Student: The target is a YokE-like PH domain-containing protein from Bacilli, possibly just one domain of it. Its sequence: MDREDIILKLKEYISVKENRVVEKETPISNISFALMRDRLVGKGRILEENLNIPYYIIDVKSGFLNKNSAIVFIKWNIDKLEIYAYANEGLINQHTADEVVEYLVEKIINPV

The starting binder is a nanobody, numbered sequentially along its chain: QVQLQESGGGLVQPGGSLRLSCAASGRTSSLFAMGWFRQAPGKGREFVASIRLYNGNTDYTDSVKGRFTISRDNAKNTMYLQMNNLKPEDTATYYCARSDELYVGAGESDYDHWGQGTQVTVSS

This is the structural model for those sequences.
């Protein structure tokens, strides 16, 4: 899947302004697809699972009393994660998607 | 692991001010929110204020709005609570708390790490 395909997948779940999609690529080692799934348990609601590519699309709540959320696409490779996230923001960008991406990377790579 | 150390408590007259500090050490890269709780004698801990470390968004309990200001200095891994126009009902042990999670609310169970507490006494 390329960037355009991933943006189309996000658009199935949320109205996307493409220039506001947060994109991150993070190196990993010794993290299987199954382990990544285990580390995502309880971190958001799984909207889509694809075992062939593979990837997840998840809805992640954030903020005080869960007032914010982001839709996140995570593609697993043996040596990296490719993450695309989008959050509806009002007139002021609160960087919800950025925060959610950093949170998920931390929980996948350095689970507490 | 994270360690939290409060300071800045003391005795003050009604209408006075104090500034509390909470220094965090250990793995601070996983910090997402910090907050202050307080506990008066014979009562449970109650939420005072929180701050999200990534974007600086704050939330306060109603009884302190306009009087207390939570802030952060990310370079020093330190959170502050500026308490102005203090009242006798603000007398409590104040606890610093930290969350490793995106969700936080006003409940103690939303916070994963706690300091030892610092005493604030507001008395004539």
């Amino acid at each position: 899947m390329d960037r355009e395909d991933i943006i189309l997948k996000l658009k199935e779940y949320i109205s996307v302004k493409e220039n506001r999609v947060v994109e991150k690529e993070t190196p990993i080692s010794n993290i299987s697809f199954a382990l990544m799934r285990d580390r995502l348990v309880g971190k958001g609601r799984i909207l889509e699972e694809n075992l062939n590519i593979p990837y997840y699309i998840i809805d992640v709540k954030s903020g005080f009393l869960n007032k914010n959320s982001a839709i996140v696409f995570i593609k697993w490779n043996i040596d990296k994660l490719e993450i695309y996230a989008y959050a509806n923001e009002g007139l002021i960008n609160q960087h919800t998607a950025d925060e959610v991406v950093e949170y998920l990377v931390e929980k996948i790579i350095n689970p507490v | 692991q994270v360690q939290l150390q409060e300071s800045g408590g003391g005795l003050v007259q009604p209408g006075g001010s104090l500034r509390l500090s909470c220094a965090a050490s250990g793995r601070t890269s996983s910090l997402f929110a910090m907050g202050w709780f307080r506990q008066a004698p014979g009562k449970g801990r109650e939420f005072v204020a929180s701050i999200r470390l990534y974007n600086g968004n704050t939330d306060y309990t109603d009884s302190v709005k306009g009087r207390f200001t939570i802030s952060r200095d990310n370079a020093k891994n330190t959170m502050y609570l500026q308490m102005n126009n203090l009242k006798p009902e603000d007398t409590a042990t104040y606890y610093c708390a930290r969350s490793d999670e995106l969700y936080v609310g006003a409940g103690e169970s939303d916070y994963d790490h706690w300091g030892q507490g610092t005493q604030v006494t507001v008395s004539s």

Where does it sit?

Tutor: Against a target loop around Phe64 and Leu65, and a helix bearing Glu99, Glu102, Tyr103, Glu106 and Lys107. All structures and binding effects here are predictions, with nothing measured. Each mutant is compared with the template, the best design so far.

Student: What happens with arginine 52 to histidine plus asparagine 55 to histidine, in CDR2?

Tutor: Arg52 touches target Gly63 and forms a salt bridge with Glu99, while Asn55 hydrogen-bonds to the target's Gln94 backbone. The modelled interface deteriorates, and the mutant has no reliable placement. Neither replacement can be blamed individually.

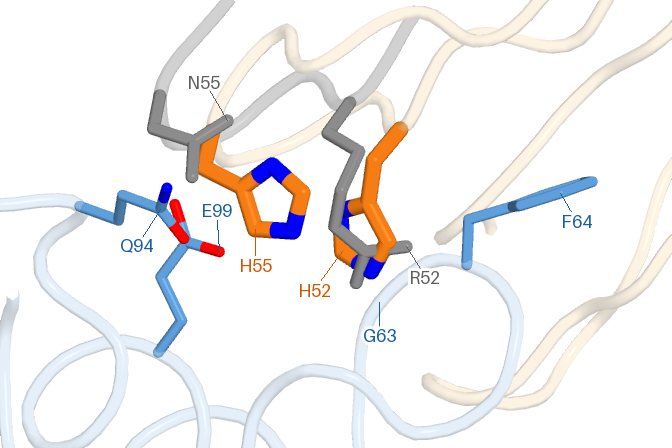
Histidines at binder positions 52 and 55 near target Gly63, Gln94 and Glu99, with old side chains gray, new ones orange and target residues blue. In every panel, a dashed line is a polar contact in that particular model; the discussion ignores those that don't recur across predictions.

Student: And tyrosine 103 to glutamate, in CDR3?

Tutor: This binder tyrosine rests against target Leu65 and Asn66. The modelled interface deteriorates, leaving the binding position uncertain. A negative charge may be unwelcome beside the leucine.

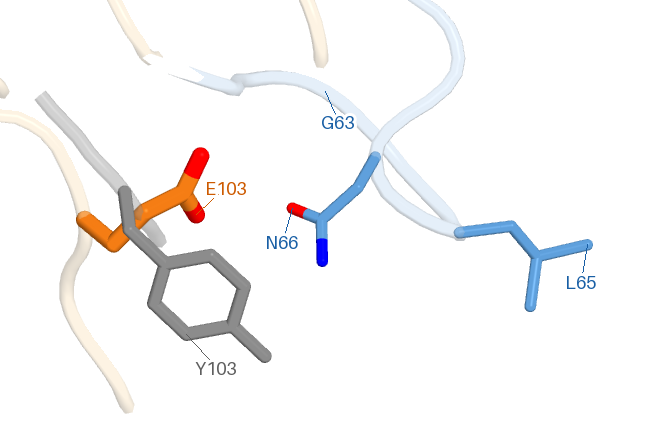
Tyrosine 103 to glutamate, with target Gly63, Leu65 and Asn66.

Student: What if those same contacts are tested with tyrosine 103 to glutamine?

Tutor: The modelled interface holds about level, so the template stays. Glutamine touches target Lys61 and Asn66 and hydrogen-bonds to the Lys61 backbone, perhaps offsetting the loss of the ring and of binder Val104's contact with target Phe64.

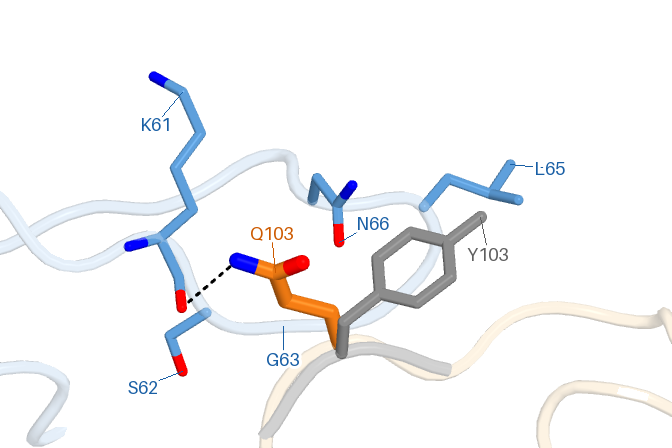
Tyrosine 103 to glutamine, with target Lys61, Leu65 and Asn66.

Student: How about tyrosine 54 to asparagine?

Tutor: In CDR2, Tyr54 lies across target Asp98, Glu99 and Glu102. With asparagine the modelled interface deteriorates, and no dependable arrangement emerges. The short amide probably cannot cover that stretch of helix.

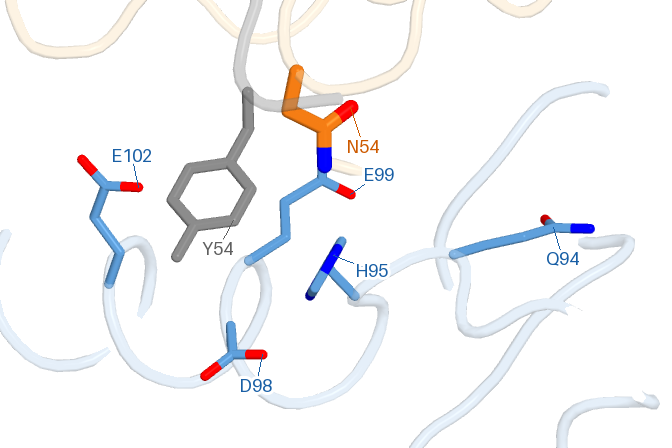
Tyrosine 54 to asparagine, with target Asp98, Glu99 and Glu102.

Student: What does valine 104 to tyrosine do?

Tutor: This CDR3 valine touches target Phe64 and makes a backbone hydrogen bond with Leu65. The modelled interface improves, making this mutant the template. Tyrosine keeps both contacts and also reaches target Gly63, so its broad ring plausibly covers the loop better. Elsewhere, binder Asn57 gains a hydrogen bond to target Gln94, though some other contacts lapse.

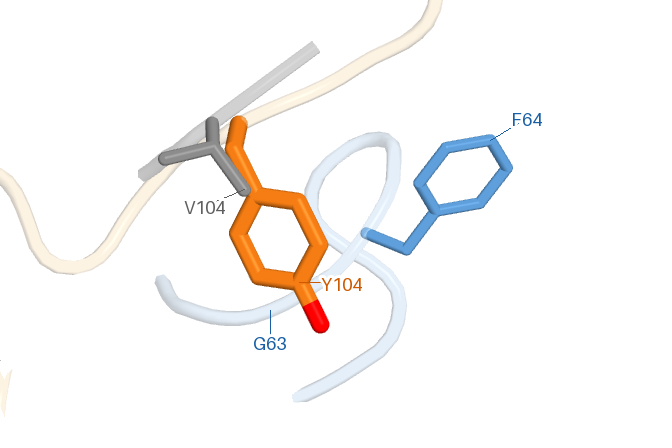
Valine 104 to tyrosine, with target Gly63 and Phe64.

Student: Take serine 29 to lysine with alanine 106 to tyrosine.

Tutor: Ser29 in CDR1 only grazes target Glu106, and Ala106 in CDR3 is just within reach of target Phe64 and Leu65. Together the replacements improve the modelled interface, and both enter the template. Lys29 lies along target Glu106 and hydrogen-bonds to the backbone of Asn110 and Val112, while Tyr106 settles against the two hydrophobic loop residues. Either extension could explain the gain.

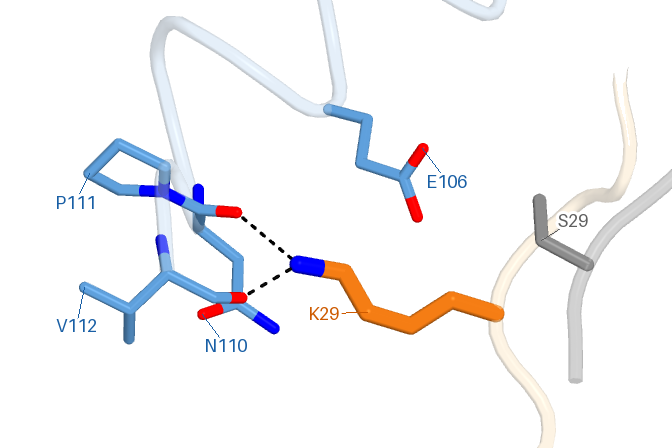
Serine 29 to lysine, with target Glu106, Asn110 and Val112.

Student: What about serine 30 to histidine with tyrosine 54 to tryptophan?

Tutor: Both old residues hydrogen-bond to target Glu102, and Tyr54 also covers Asp98 and Glu99. The modelled interface deteriorates sharply. His30 finds no lasting partner, and Trp54 touches target His95, Asp98 and Glu99 but leaves Glu102. Losing the hydroxyl groups that held that glutamate may be the cost.

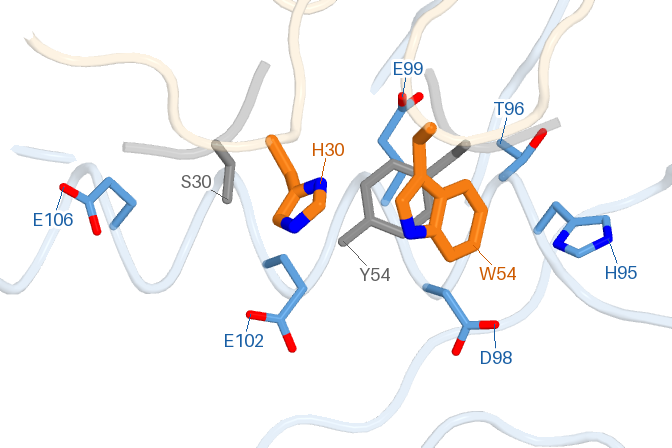
Serine 30 to histidine and tyrosine 54 to tryptophan, with target His95, Asp98, Glu99 and Glu102.

Student: And aspartate 100 to asparagine?

Tutor: Asp100, in CDR3, has only marginal contact with target Tyr103 and Lys107. The replacement makes the modelled interface deteriorate. Asparagine is just as marginal, so its own contacts explain little. Removing a negative charge near the lysine might matter, as might the loss of the binder's hydrogen bonds to target Glu102.

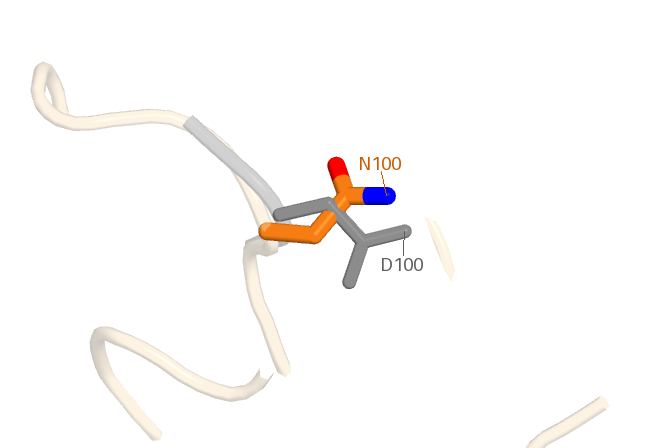
Aspartate 100 to asparagine, with no target residue near enough to draw.

Student: How does tyrosine 106 to isoleucine fare?

Tutor: The ring sits against target Phe64 and Leu65, and without it the modelled interface deteriorates. Isoleucine retains only Phe64, suggesting that reach matters as well as hydrophobicity.

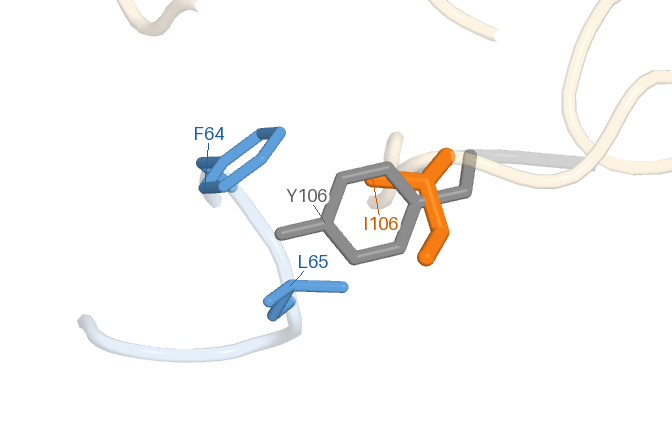
Tyrosine 106 to isoleucine, with target Phe64 and Leu65.

Student: Suppose serine 50 to arginine comes with glycine 105 to leucine.

Tutor: Ser50 in CDR2 skims target Phe64, and Gly105 in CDR3 skims both Phe64 and Leu65. The modelled interface deteriorates severely, with no trustworthy placement. There may be too little room for the added bulk, or CDR3 may need glycine's flexibility.

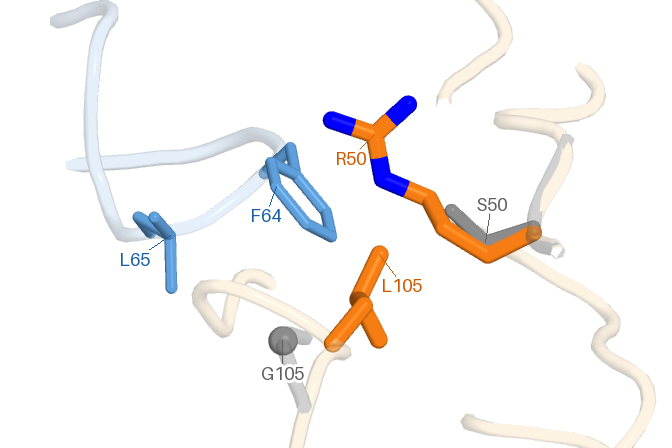
Serine 50 to arginine and glycine 105 to leucine, overlaid on the template's pose beside target Phe64 and Leu65.

Student: What of tyrosine 54 to tryptophan with aspartate 59 to phenylalanine?

Tutor: Tyr54 covers the target's acidic patch and hydrogen-bonds to Glu102, while Asp59, also in CDR2, touches target Phe64. Here the modelled interface deteriorates greatly. Phe59 still meets Phe64, and Trp54 spans the patch plus target His95, but without the hydrogen bond. Tryptophan is suspect because both mutants carrying it suffer, although neither isolates it.

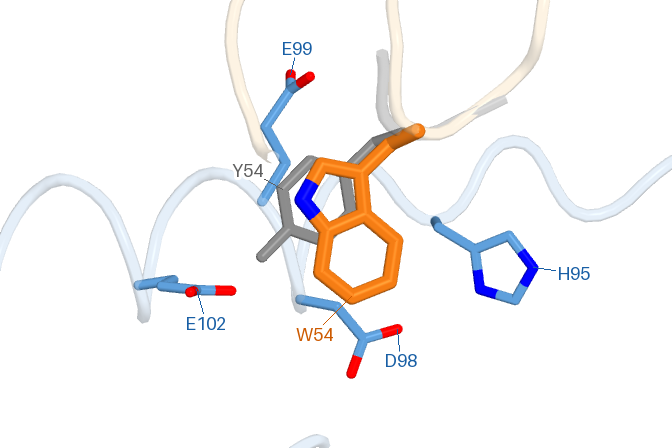
Tyrosine 54 to tryptophan, with target His95, Asp98, Glu99 and Glu102.

Student: And phenylalanine 32 to asparagine?

Tutor: This CDR1 ring leans on target Glu99 and Tyr103. A large deterioration of the modelled interface follows. Asparagine merely brushes Glu99, and binder Ser30 and Arg52 lose contacts too. The ring probably fills space against the helix and steadies its neighbours.

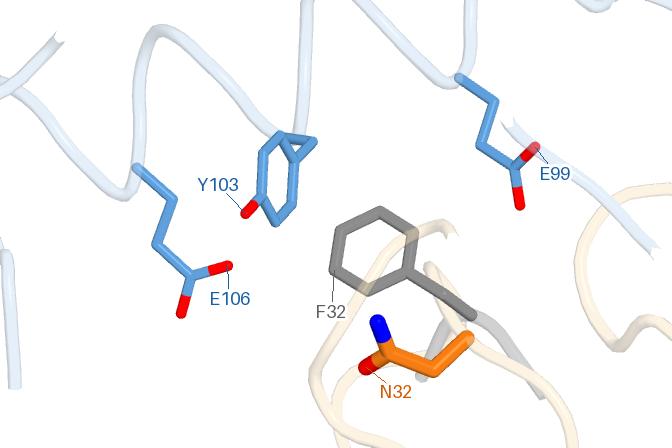
Phenylalanine 32 to asparagine, with target Glu99, Tyr103 and Glu106.

Student: What about tyrosine 104 to leucine with tyrosine 106 to asparagine?

Tutor: Between them, these rings cover target Gly63, Phe64 and Leu65. The modelled interface deteriorates markedly, and the nanobody cannot be placed with confidence. Removing both likely strips away too much of the surface that fits this loop.

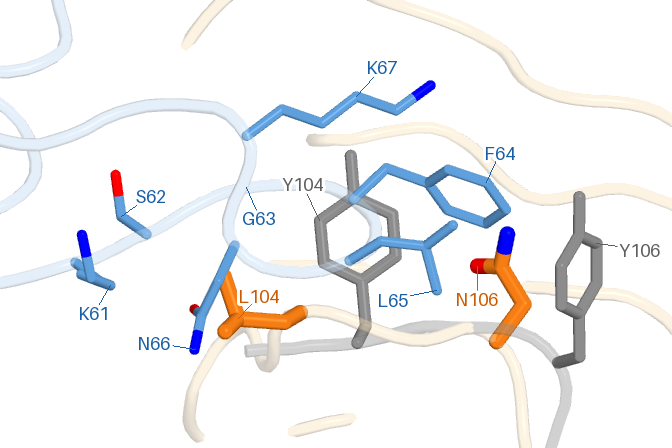
Tyrosine 104 to leucine and tyrosine 106 to asparagine, overlaid on the template's pose beside target Gly63, Phe64 and Leu65.

Student: And tyrosine 103 to asparagine?

Tutor: The binder's tyrosine still contacts target Leu65 and Asn66. On replacing it, the modelled interface deteriorates. Asparagine hydrogen-bonds to Asn66 but loses Leu65, and unlike glutamine it does not reach target Lys61. The position seems to prefer a longer, uncharged side chain.

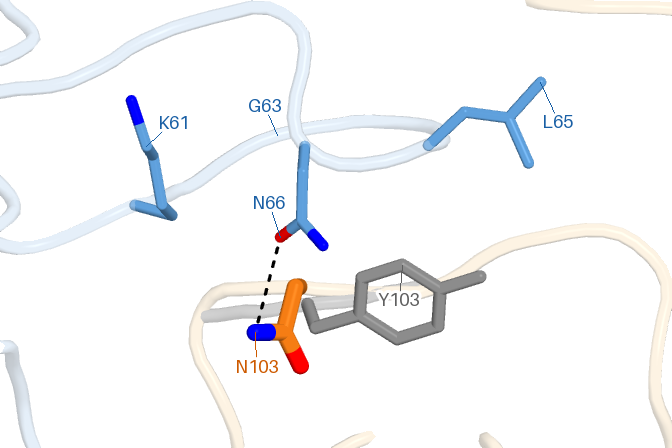
Tyrosine 103 to asparagine, with target Lys61, Leu65 and Asn66.

Student: How about lysine 29 to phenylalanine with threonine 58 to alanine?

Tutor: Lys29 contacts target Glu106, Asn110 and Val112, whereas Thr58 in CDR2 has no regular partner. The pair makes the modelled interface deteriorate. Neither new residue holds the target, and binder Phe32 loses contact with the helix. The missing lysine hydrogen bonds are a plausible cause, though an indirect effect of Ala58 remains possible.

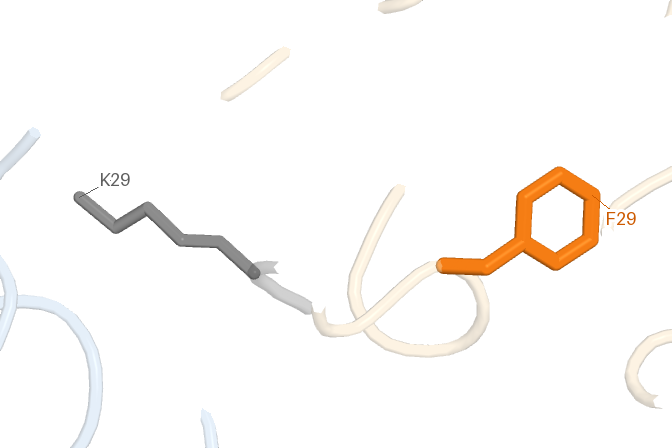
Lysine 29 to phenylalanine, with the old binder overlaid on the new pose and no target residue near enough to draw.

Student: Consider arginine 52 to glycine with aspartate 100 to glutamate.

Tutor: Arg52 now hydrogen-bonds to target Ser62, Asn68 and Thr96, touches Gly63 and pairs with Glu99. Asp100 lies at the fringe of target Tyr103 and Lys107. The modelled interface improves greatly, and this becomes the template. Gly52 makes no lasting contact, Glu100 forms a backbone hydrogen bond with Lys107, and binder Arg27 regains target Glu106 and Asn110. Shedding the bulky arginine may let the nanobody settle better, but the contacts do not fully explain the gain or say which replacement drives it.

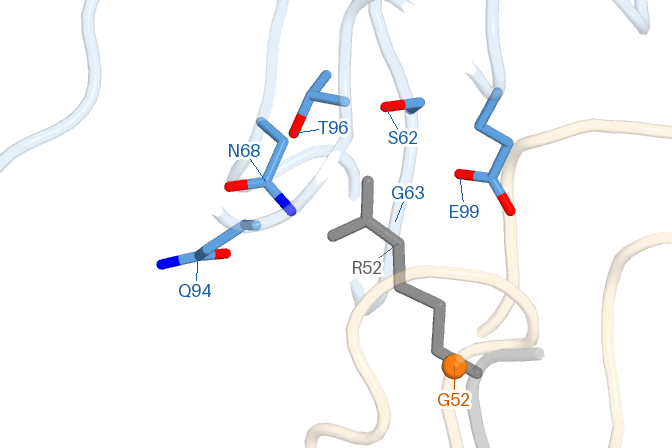
Arginine 52 to glycine, with target Ser62, Asn68, Thr96 and Glu99.

Student: And serine 50 to threonine with tyrosine 106 to phenylalanine?

Tutor: Ser50 only brushes target Phe64, while Tyr106 rests on Phe64 and Leu65. The modelled interface deteriorates. Phe106 keeps both partners and Thr50 presses against Phe64, but the binder's framework Phe47 loses its contact there. Threonine may crowd that spot, or the tyrosine hydroxyl may matter.

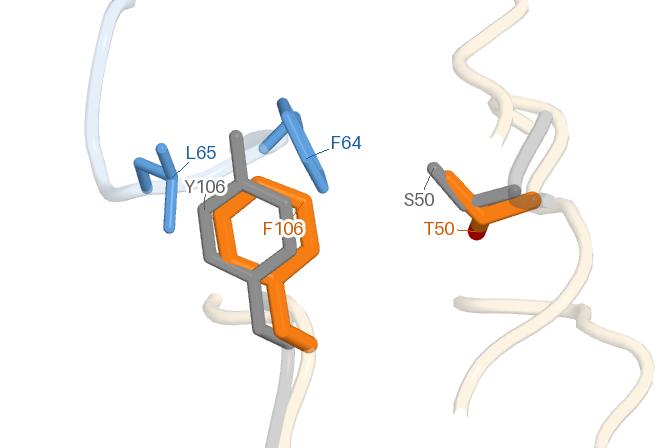
Serine 50 to threonine and tyrosine 106 to phenylalanine, with target Phe64 and Leu65.

Student: Which design comes out best overall?

Tutor: The template carrying Lys29, Gly52, Glu100, Tyr104 and Tyr106, whose predicted interface is confident and far better than at the start. Its sequence: QVQLQESGGGLVQPGGSLRLSCAASGRTKSLFAMGWFRQAPGKGREFVASIGLYNGNTDYTDSVKGRFTISRDNAKNTMYLQMNNLKPEDTATYYCARSEELYYGYGESDYDHWGQGTQVTVSS

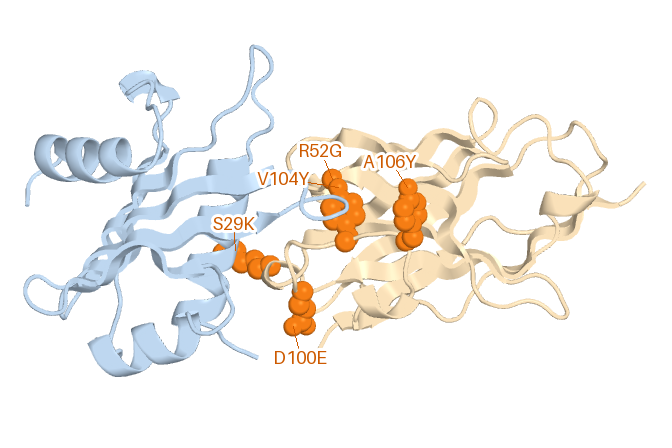
The final complex, with the target pale blue, the binder pale orange and side chains that differ from the start as orange spheres.

Student: So what does this target want from a binder?

Tutor: Around the target's Phe64 loop, the predictions favor tyrosines at binder positions 104 and 106, and a long, uncharged residue such as tyrosine or glutamine at 103. Binder Leu102 links that loop to the helix, though it is never varied.

Along the target helix, they favor the binder's aromatic Phe32 and Tyr54, with Arg27 and Glu101 supplying salt bridges to target Glu106 and Lys107. Lys29 is favored as introduced with Tyr106, and Gly52 and Glu100 as a pair.

They disfavor asparagine in place of the contacting rings or at 100, glutamate at 103 and isoleucine at 106. With less certainty, because the replacements come paired, they also argue against tryptophan at 54 and added bulk at 50 and 105.